# Minibinder replacements against a Novosphingobium monooxygenase

The target is an antibiotic biosynthesis monooxygenase from Novosphingobium.

Target sequence: MHPVFVTLELHFAPGTMETFLTQLPGILEETRRTDGFVAISAHRHHEDADRLILSEQWHSALAYQTYLQSRIVSGLFTDLSKLLVAEPRIDIWQPAHLTVTAPVD

Starting binder sequence: MPPPPPPPPPRRIIRFLRRVFMRLFKAAEKEAADDEGDEAYRKKLREQHAQAMKDFRELIEKLLA

All structures and binding effects here are computed predictions, untested by experiment.

## 1. Phe25→Asn, Ala28→Met, Asp55→Glu

With the starting binder as the template, Phe25→Asn, Ala28→Met and Asp55→Glu together raise predicted affinity. In the binder's first helix, Ala28 only grazes target Ala61, whereas Met28 lies against target Ala61, Leu62 and Gln65. Its longer, nonpolar side chain plausibly fills empty space, though its contribution is not isolated. Asn25 gives up a faint contact with target Gln65, and position 55 stays marginal. Binder Arg12 gains hydrogen bonds to the target backbone and Arg15 a salt bridge to target Glu87, while binder Phe21 loses contacts. This mutant becomes the template.

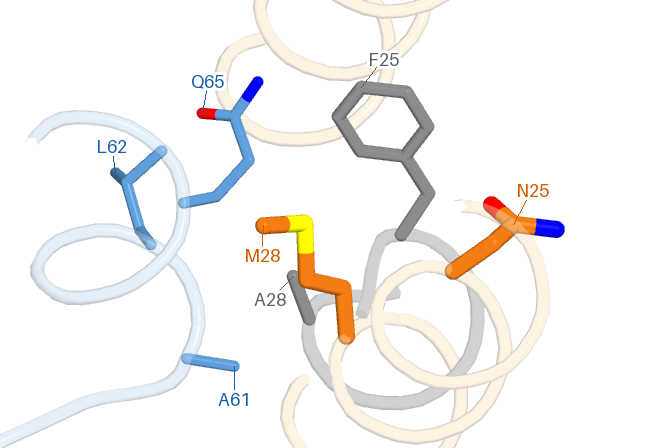
Ala28→Met and Phe25→Asn near target Ala61, Leu62 and Gln65, with old side chains gray, new ones orange and target residues blue. These views use one predicted model apiece and draw its polar contacts as dashes; some don't hold up in repeat predictions, and the text doesn't count them.

## 2. Arg15→Val, Glu55→Val, Phe56→Trp

Arg15→Val, Glu55→Val and Phe56→Trp are expected to make the binder less potent than the template. Uncharged Val15 cannot keep the salt bridge to target Glu87. In the second helix, Phe56 touches target Gln65, Gln69 and Ile72, but the bulkier Trp56 retains only Ile72. Val55 settles against target Gln69, apparently too little to compensate. The template stays.

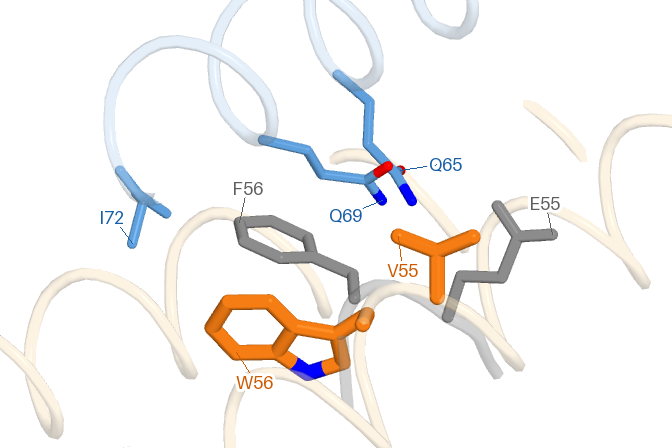
Phe56→Trp and Glu55→Val beside target Gln65, Gln69 and Ile72.

## 3. Glu31→Asp, Lys44→Gln

Following Glu31→Asp and Lys44→Gln, modeled binding is enhanced. Binder Asp31 keeps the glutamate's contact with target His2 and adds a hydrogen bond to it through its own backbone. The shorter side chain may let the first helix sit more snugly there. Position 44 has no lasting target contact either way, although an indirect effect remains possible. Both replacements enter the template.

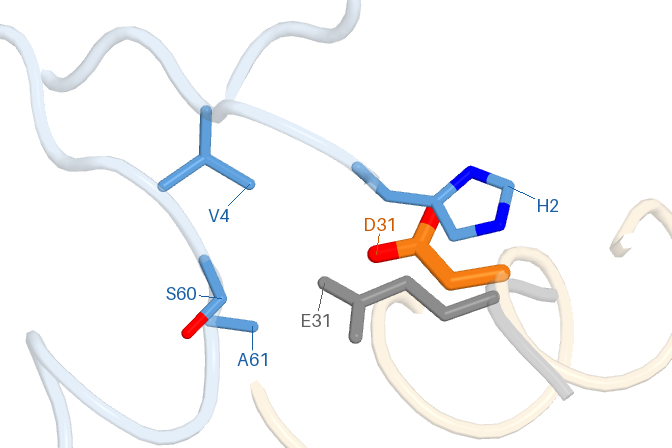
Glu31→Asp with target His2, Val4, Ser60 and Ala61.

## 4. Phe16→Pro, Leu63→Phe

Against the template, Phe16→Pro with Leu63→Phe sharply lowers predicted affinity. Binder Phe16 spans target Leu8, Phe77, Glu87, Pro88 and Ile90; proline reaches only Glu87 and Pro88. Proline also lacks the amide hydrogen that a helix needs, and distortion could explain why binder Arg23 loses its hold on target Ile90. Position 63 touches target Ile72 as before. Neither replacement is kept.

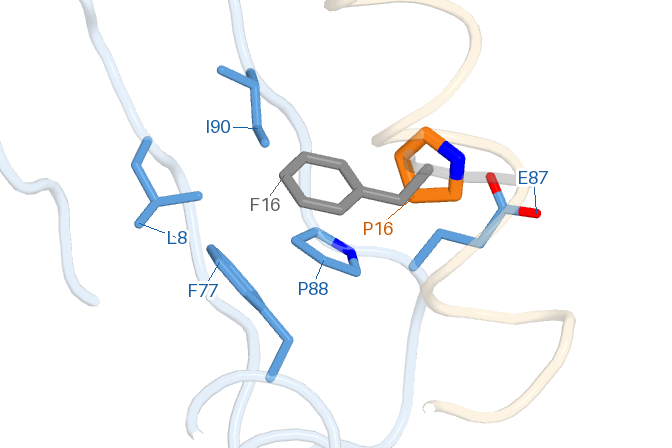
Phe16→Pro among target Leu8, Phe77, Glu87, Pro88 and Ile90.

## 5. Met28→Ala, Asp31→Glu

Met28→Ala and Asp31→Glu, both reversions, are predicted to leave the binder much less potent than the template. Alanine is too short to maintain contact with target Ala61, Leu62 and Gln65. Glu31 still hydrogen-bonds to target His2, now through its side chain in place of its backbone. The vacated space at 28 looks the likelier cause, though binder Arg12 also loses backbone partners on the target. The template is unchanged.

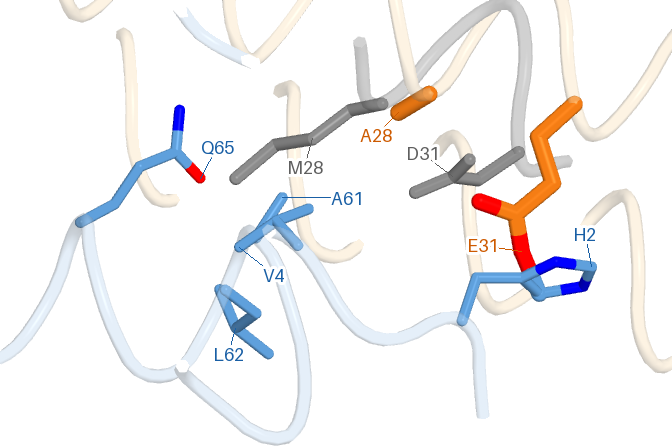
Asp31→Glu and Met28→Ala with target His2, Val4, Ala61, Leu62 and Gln65.

## 6. Val20→Phe, Leu59→His

After Val20→Phe and Leu59→His, computed binding is greatly reduced. Binder Val20 touches just target Ile90, while phenylalanine also reaches Tyr64, Leu68 and Ile92. Extra contact need not mean a better fit: the ring may push the helix out of place, and binder Arg12 does lose its hydrogen bonds. Meanwhile the more polar His59 keeps target Val73 but loses Gln69 and Ile72. The mutant is set aside.

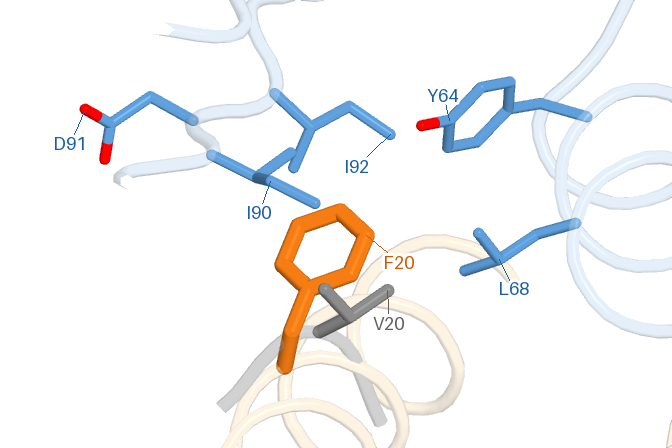
Val20→Phe among target Tyr64, Leu68, Ile90, Asp91 and Ile92.

## 7. Pro7→Ser, Pro9→Arg, Asp31→Glu

Relative to the template, Pro7→Ser, Pro9→Arg and Asp31→Glu lower predicted affinity. In the binder's opening loop, both positions lose touch with target Thr78, and Arg9 lies against target Lys82, a like charge. Removing prolines may also loosen the loop. Glu31 trades the hydrogen bond with target His2 for one to the backbone of target Ala61. None of these is carried forward.

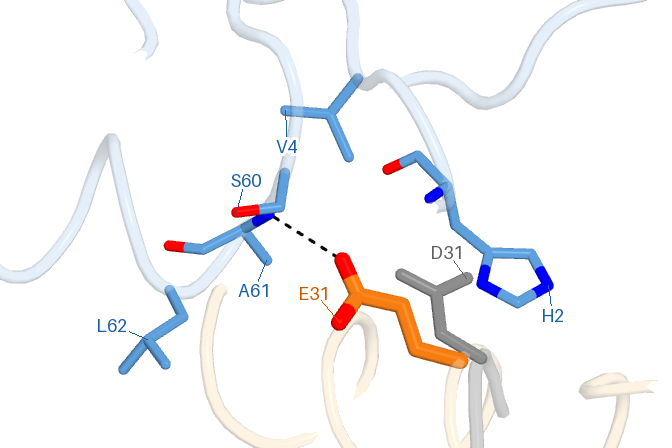
Asp31→Glu near target His2, Val4, Ser60, Ala61 and Leu62.

## 8. Phe21→Leu, Arg23→Lys

Phe21→Leu with Arg23→Lys is expected to make the binder more potent than the template. Like arginine, binder Lys23 forms a salt bridge with target Asp91, hydrogen-bonds to the backbone of target Ile90 and rests against Ile90 and Ile92. Position 21 has no stable target contact before or after, and binder Leu24 loses target Tyr64. The contacts do not explain the gain. This mutant is the new template.

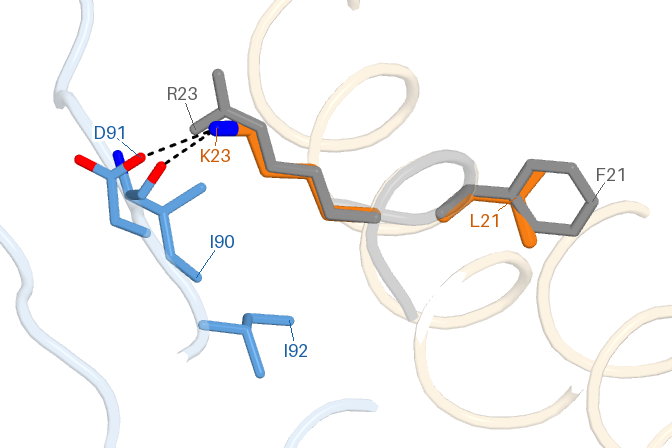
Arg23→Lys and Phe21→Leu, with target Ile90, Asp91 and Ile92.

## 9. Leu24→Ala, Ala52→Ser

With Leu24→Ala and Ala52→Ser, modeled binding is much weaker. Binder Leu24 bridges target Gln65 and Ile92, but alanine cannot reach Ile92, and neighboring Lys23 loses its hydrogen bond to target Ile90. In the second helix, Ser52 adds a side-chain hydrogen bond to target Gln65 and a backbone one to Gln69. These polar gains seem unable to offset the lost hydrophobic contact, and the template stands.

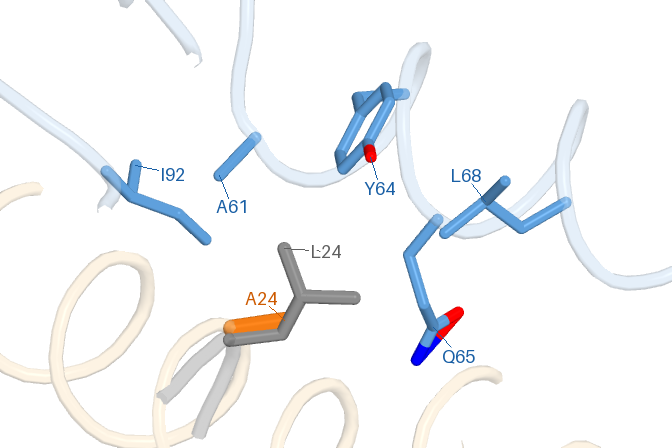
Leu24→Ala among target Ala61, Tyr64, Gln65, Leu68 and Ile92.

## 10. Ile13→Leu, Ala52→Ser

Ile13→Leu and Ala52→Ser keep predicted affinity at about the template's level. Binder Leu13 adds target Phe77 and Thr78 to the existing contact with Ser81, and Ser52 makes the same hydrogen bonds as in mutant 9. Binder Arg12, however, loses its bond to target Ser81, and Leu59 loses target Ile72. Unless the replacements cancel each other, Ser52 is tolerated, which points to Ala24 in the previous mutant. The template is retained.

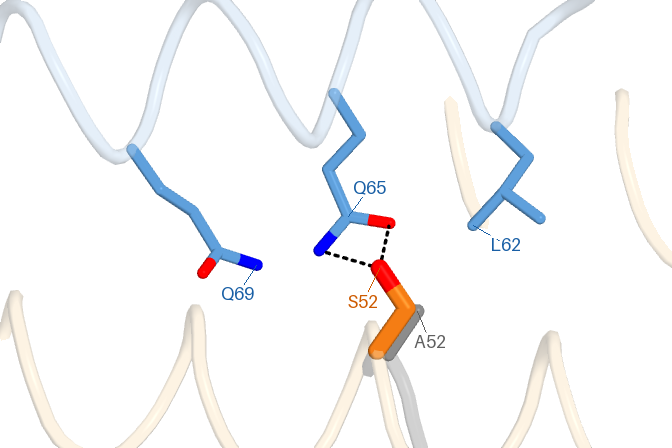
Ala52→Ser beside target Leu62, Gln65 and Gln69.

## 11. Val20→Leu, Ala52→Ser, Leu59→Phe

Val20→Leu, Ala52→Ser and Leu59→Phe are predicted to render the binder far less potent than the template. Leu20 extends to target Leu68 as well as Ile90, while binder Lys23 loses its hydrogen bond to Ile90. Phe59 keeps target Ile72 and Val73 but drops Gln69, and Ser52 bonds to target Gln65 through its side chain alone. Crowding at 20 or 59 could be responsible. The replacements are discarded.

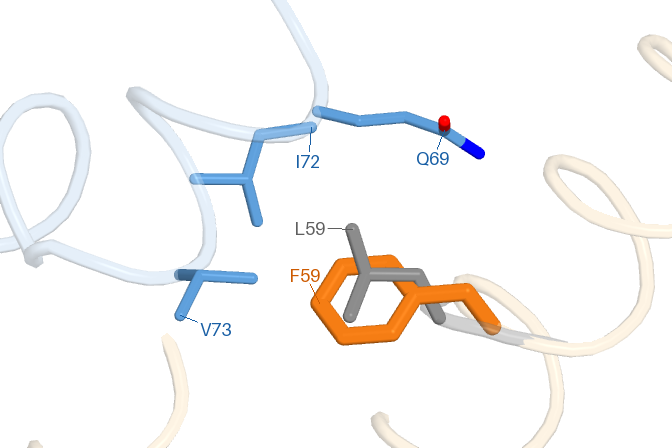
Leu59→Phe against target Gln69, Ile72 and Val73.

## 12. Ile14→Ala, Phe16→Val, Ala52→Ser

Following Ile14→Ala, Phe16→Val and Ala52→Ser, computed binding falls steeply. Val16 touches only target Glu87, abandoning the hydrophobic patch that phenylalanine covers, and binder Arg12 loses its hydrogen bonds to the target backbone. Position 14 has no persistent target contact, and Ser52 again bonds to target Gln65. Lost coverage at 16 is the most plausible explanation. The template stays.

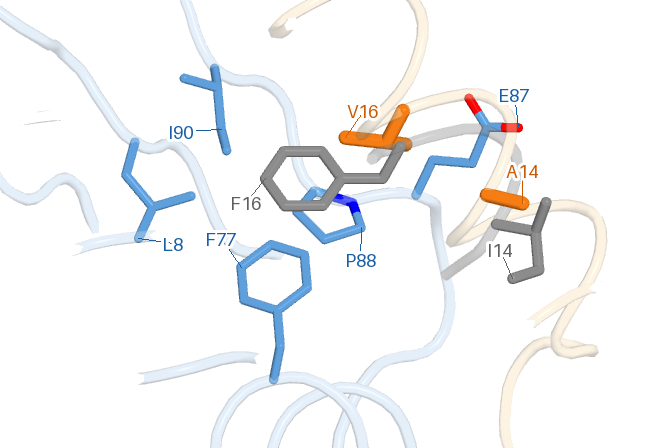
Phe16→Val and Ile14→Ala, with target Leu8, Phe77, Glu87, Pro88 and Ile90.

## 13. Phe16→Trp, Lys23→Val, Leu24→Ile

Compared with the template, Phe16→Trp, Lys23→Val and Leu24→Ile greatly lower predicted affinity. Trp16 preserves phenylalanine's contacts and adds a hydrogen bond to the backbone of target Pro88. Val23, short and uncharged, forfeits the salt bridge to target Asp91 and the bond to Ile90, while Ile24 exchanges target Ile92 for Tyr64. Binder Arg12 also loses its hydrogen bonds. With so much altered, tryptophan cannot be judged separately. Nothing is adopted.

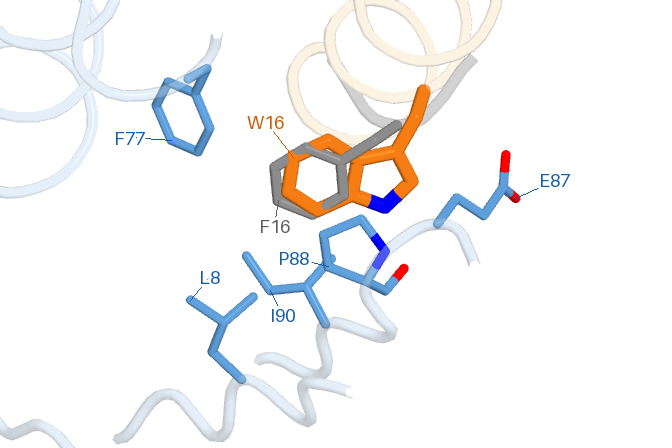
Phe16→Trp among target Leu8, Phe77, Glu87, Pro88 and Ile90.

## 14. Pro10→Leu, Phe16→Ile

Pro10→Leu with Phe16→Ile is expected to leave the binder much less potent than the template. Leu10 swaps a glancing contact with target Ser81 for one with Thr78. Ile16, like valine, reaches only target Glu87, and binder Arg12 again loses its hydrogen bonds. Hydrophobicity alone seems insufficient at 16 without the reach of an aromatic ring. The template is kept.

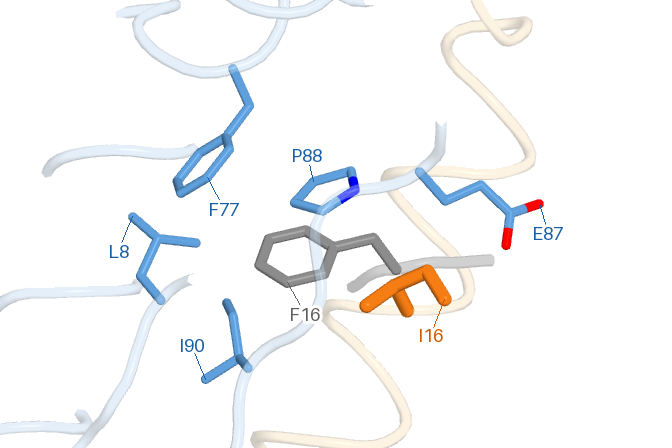
Phe16→Ile with target Leu8, Phe77, Glu87, Pro88 and Ile90.

## 15. Ile13→Leu, Leu24→Ala

After Ile13→Leu and Leu24→Ala, modeled binding is strongly reduced. Leu13 moves from target Ser81 to Phe77, and Ala24 once more loses target Ile92. Leu13 and Ser52 together are about neutral in mutant 10, yet each fares badly alongside Ala24. This suggests that the binder needs leucine's reach at 24, and the template keeps it.

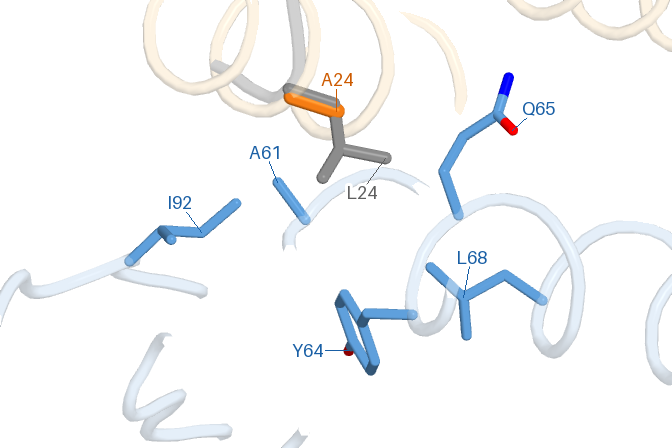
Leu24→Ala near target Ala61, Tyr64, Gln65, Leu68 and Ile92.

## 16. Ala52→Ser, Leu59→Phe

With the template as the baseline, Ala52→Ser and Leu59→Phe sharply lower predicted affinity. Phe59 touches target Gln69, Ile72 and Val73 just as leucine does, and Ser52 adds its hydrogen bond to target Gln65, so the contacts offer no explanation. Given mutant 10, suspicion falls on Phe59, whose rigid ring may fit the target helix poorly. It could also account for mutant 11 without any penalty from Leu20. The template stands.

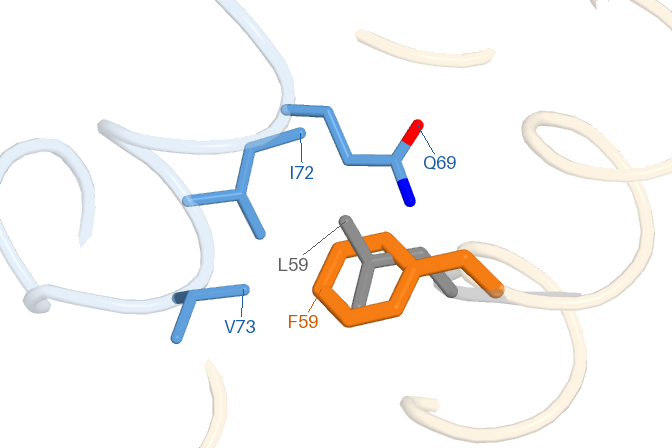
Leu59→Phe beside target Gln69, Ile72 and Val73.

## 17. Ile13→Tyr, Asp31→His

Ile13→Tyr and Asp31→His are predicted to make the binder less potent than the template. Tyr13 spreads from target Ser81 onto Phe77, Glu87 and Pro88, but its bulk may displace binder Arg12, which loses its hydrogen bonds to the target backbone. His31 still touches target His2, without the hydrogen bond. Neither replacement is kept.

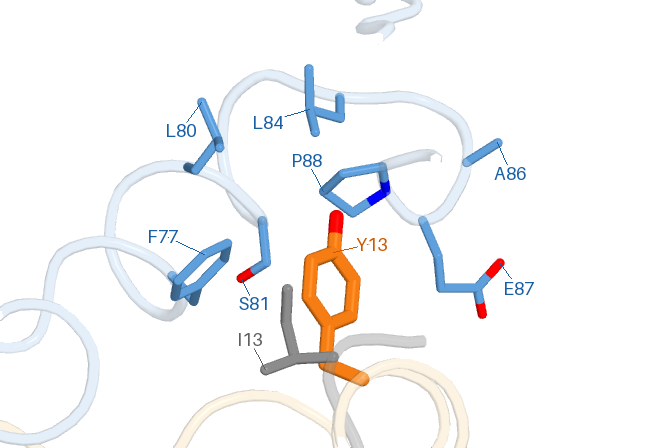
Ile13→Tyr among target Phe77, Leu80, Ser81, Leu84, Ala86, Glu87 and Pro88.

## What the predictions favor for this target

The best design is mutant 8, predicted to bind far better than the starting binder, with a confidently modeled interface. It carries Phe21→Leu, Arg23→Lys, Phe25→Asn, Ala28→Met, Glu31→Asp, Lys44→Gln and Asp55→Glu.

Final binder sequence: MPPPPPPPPPRRIIRFLRRVLMKLNKAMEKDAADDEGDEAYRKQLREQHAQAMKEFRELIEKLLA

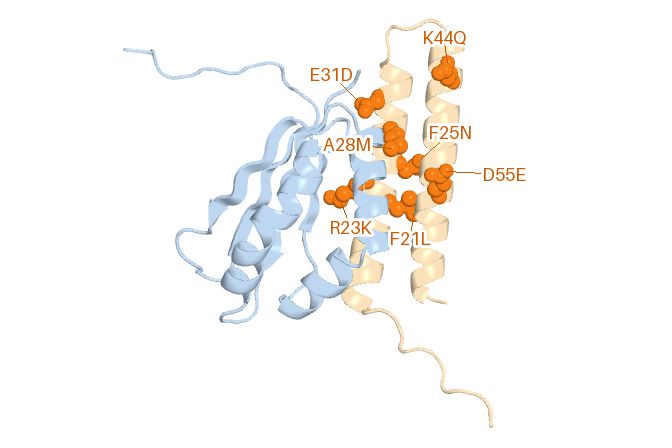
The whole final complex, with the target pale blue, the binder pale orange and side chains that differ from the start as orange spheres.

The binder's first helix carries most of the interface. The predictions favor an aromatic Phe16 over target Leu8, Phe77 and Ile90, a compact Val20 against target Ile90, Leu24 reaching target Ile92, and a long, nonpolar Met28 against target Ala61, Leu62 and Gln65. On the second helix, they favor Phe56 and Leu59 around target Ile72.

Around this core, the models favor positive side chains: binder Arg15 and Arg19 for target Glu87, Lys23 for target Asp91, and Arg12 for the backbone of target Ser81, Leu84 and Val85. Arg12 is never replaced, but many weaker mutants disturb it. A short, acidic Asp31 appears to suit target His2.

Because every mutant combines replacements, these preferences are inferences. The predictions argue against shrinking binder positions 16, 24 or 28, removing the charges at 15 or 23, and placing rings at 13, 20 or 59. Added contacts, as with Phe20 or Ser52, do not by themselves signal stronger predicted binding.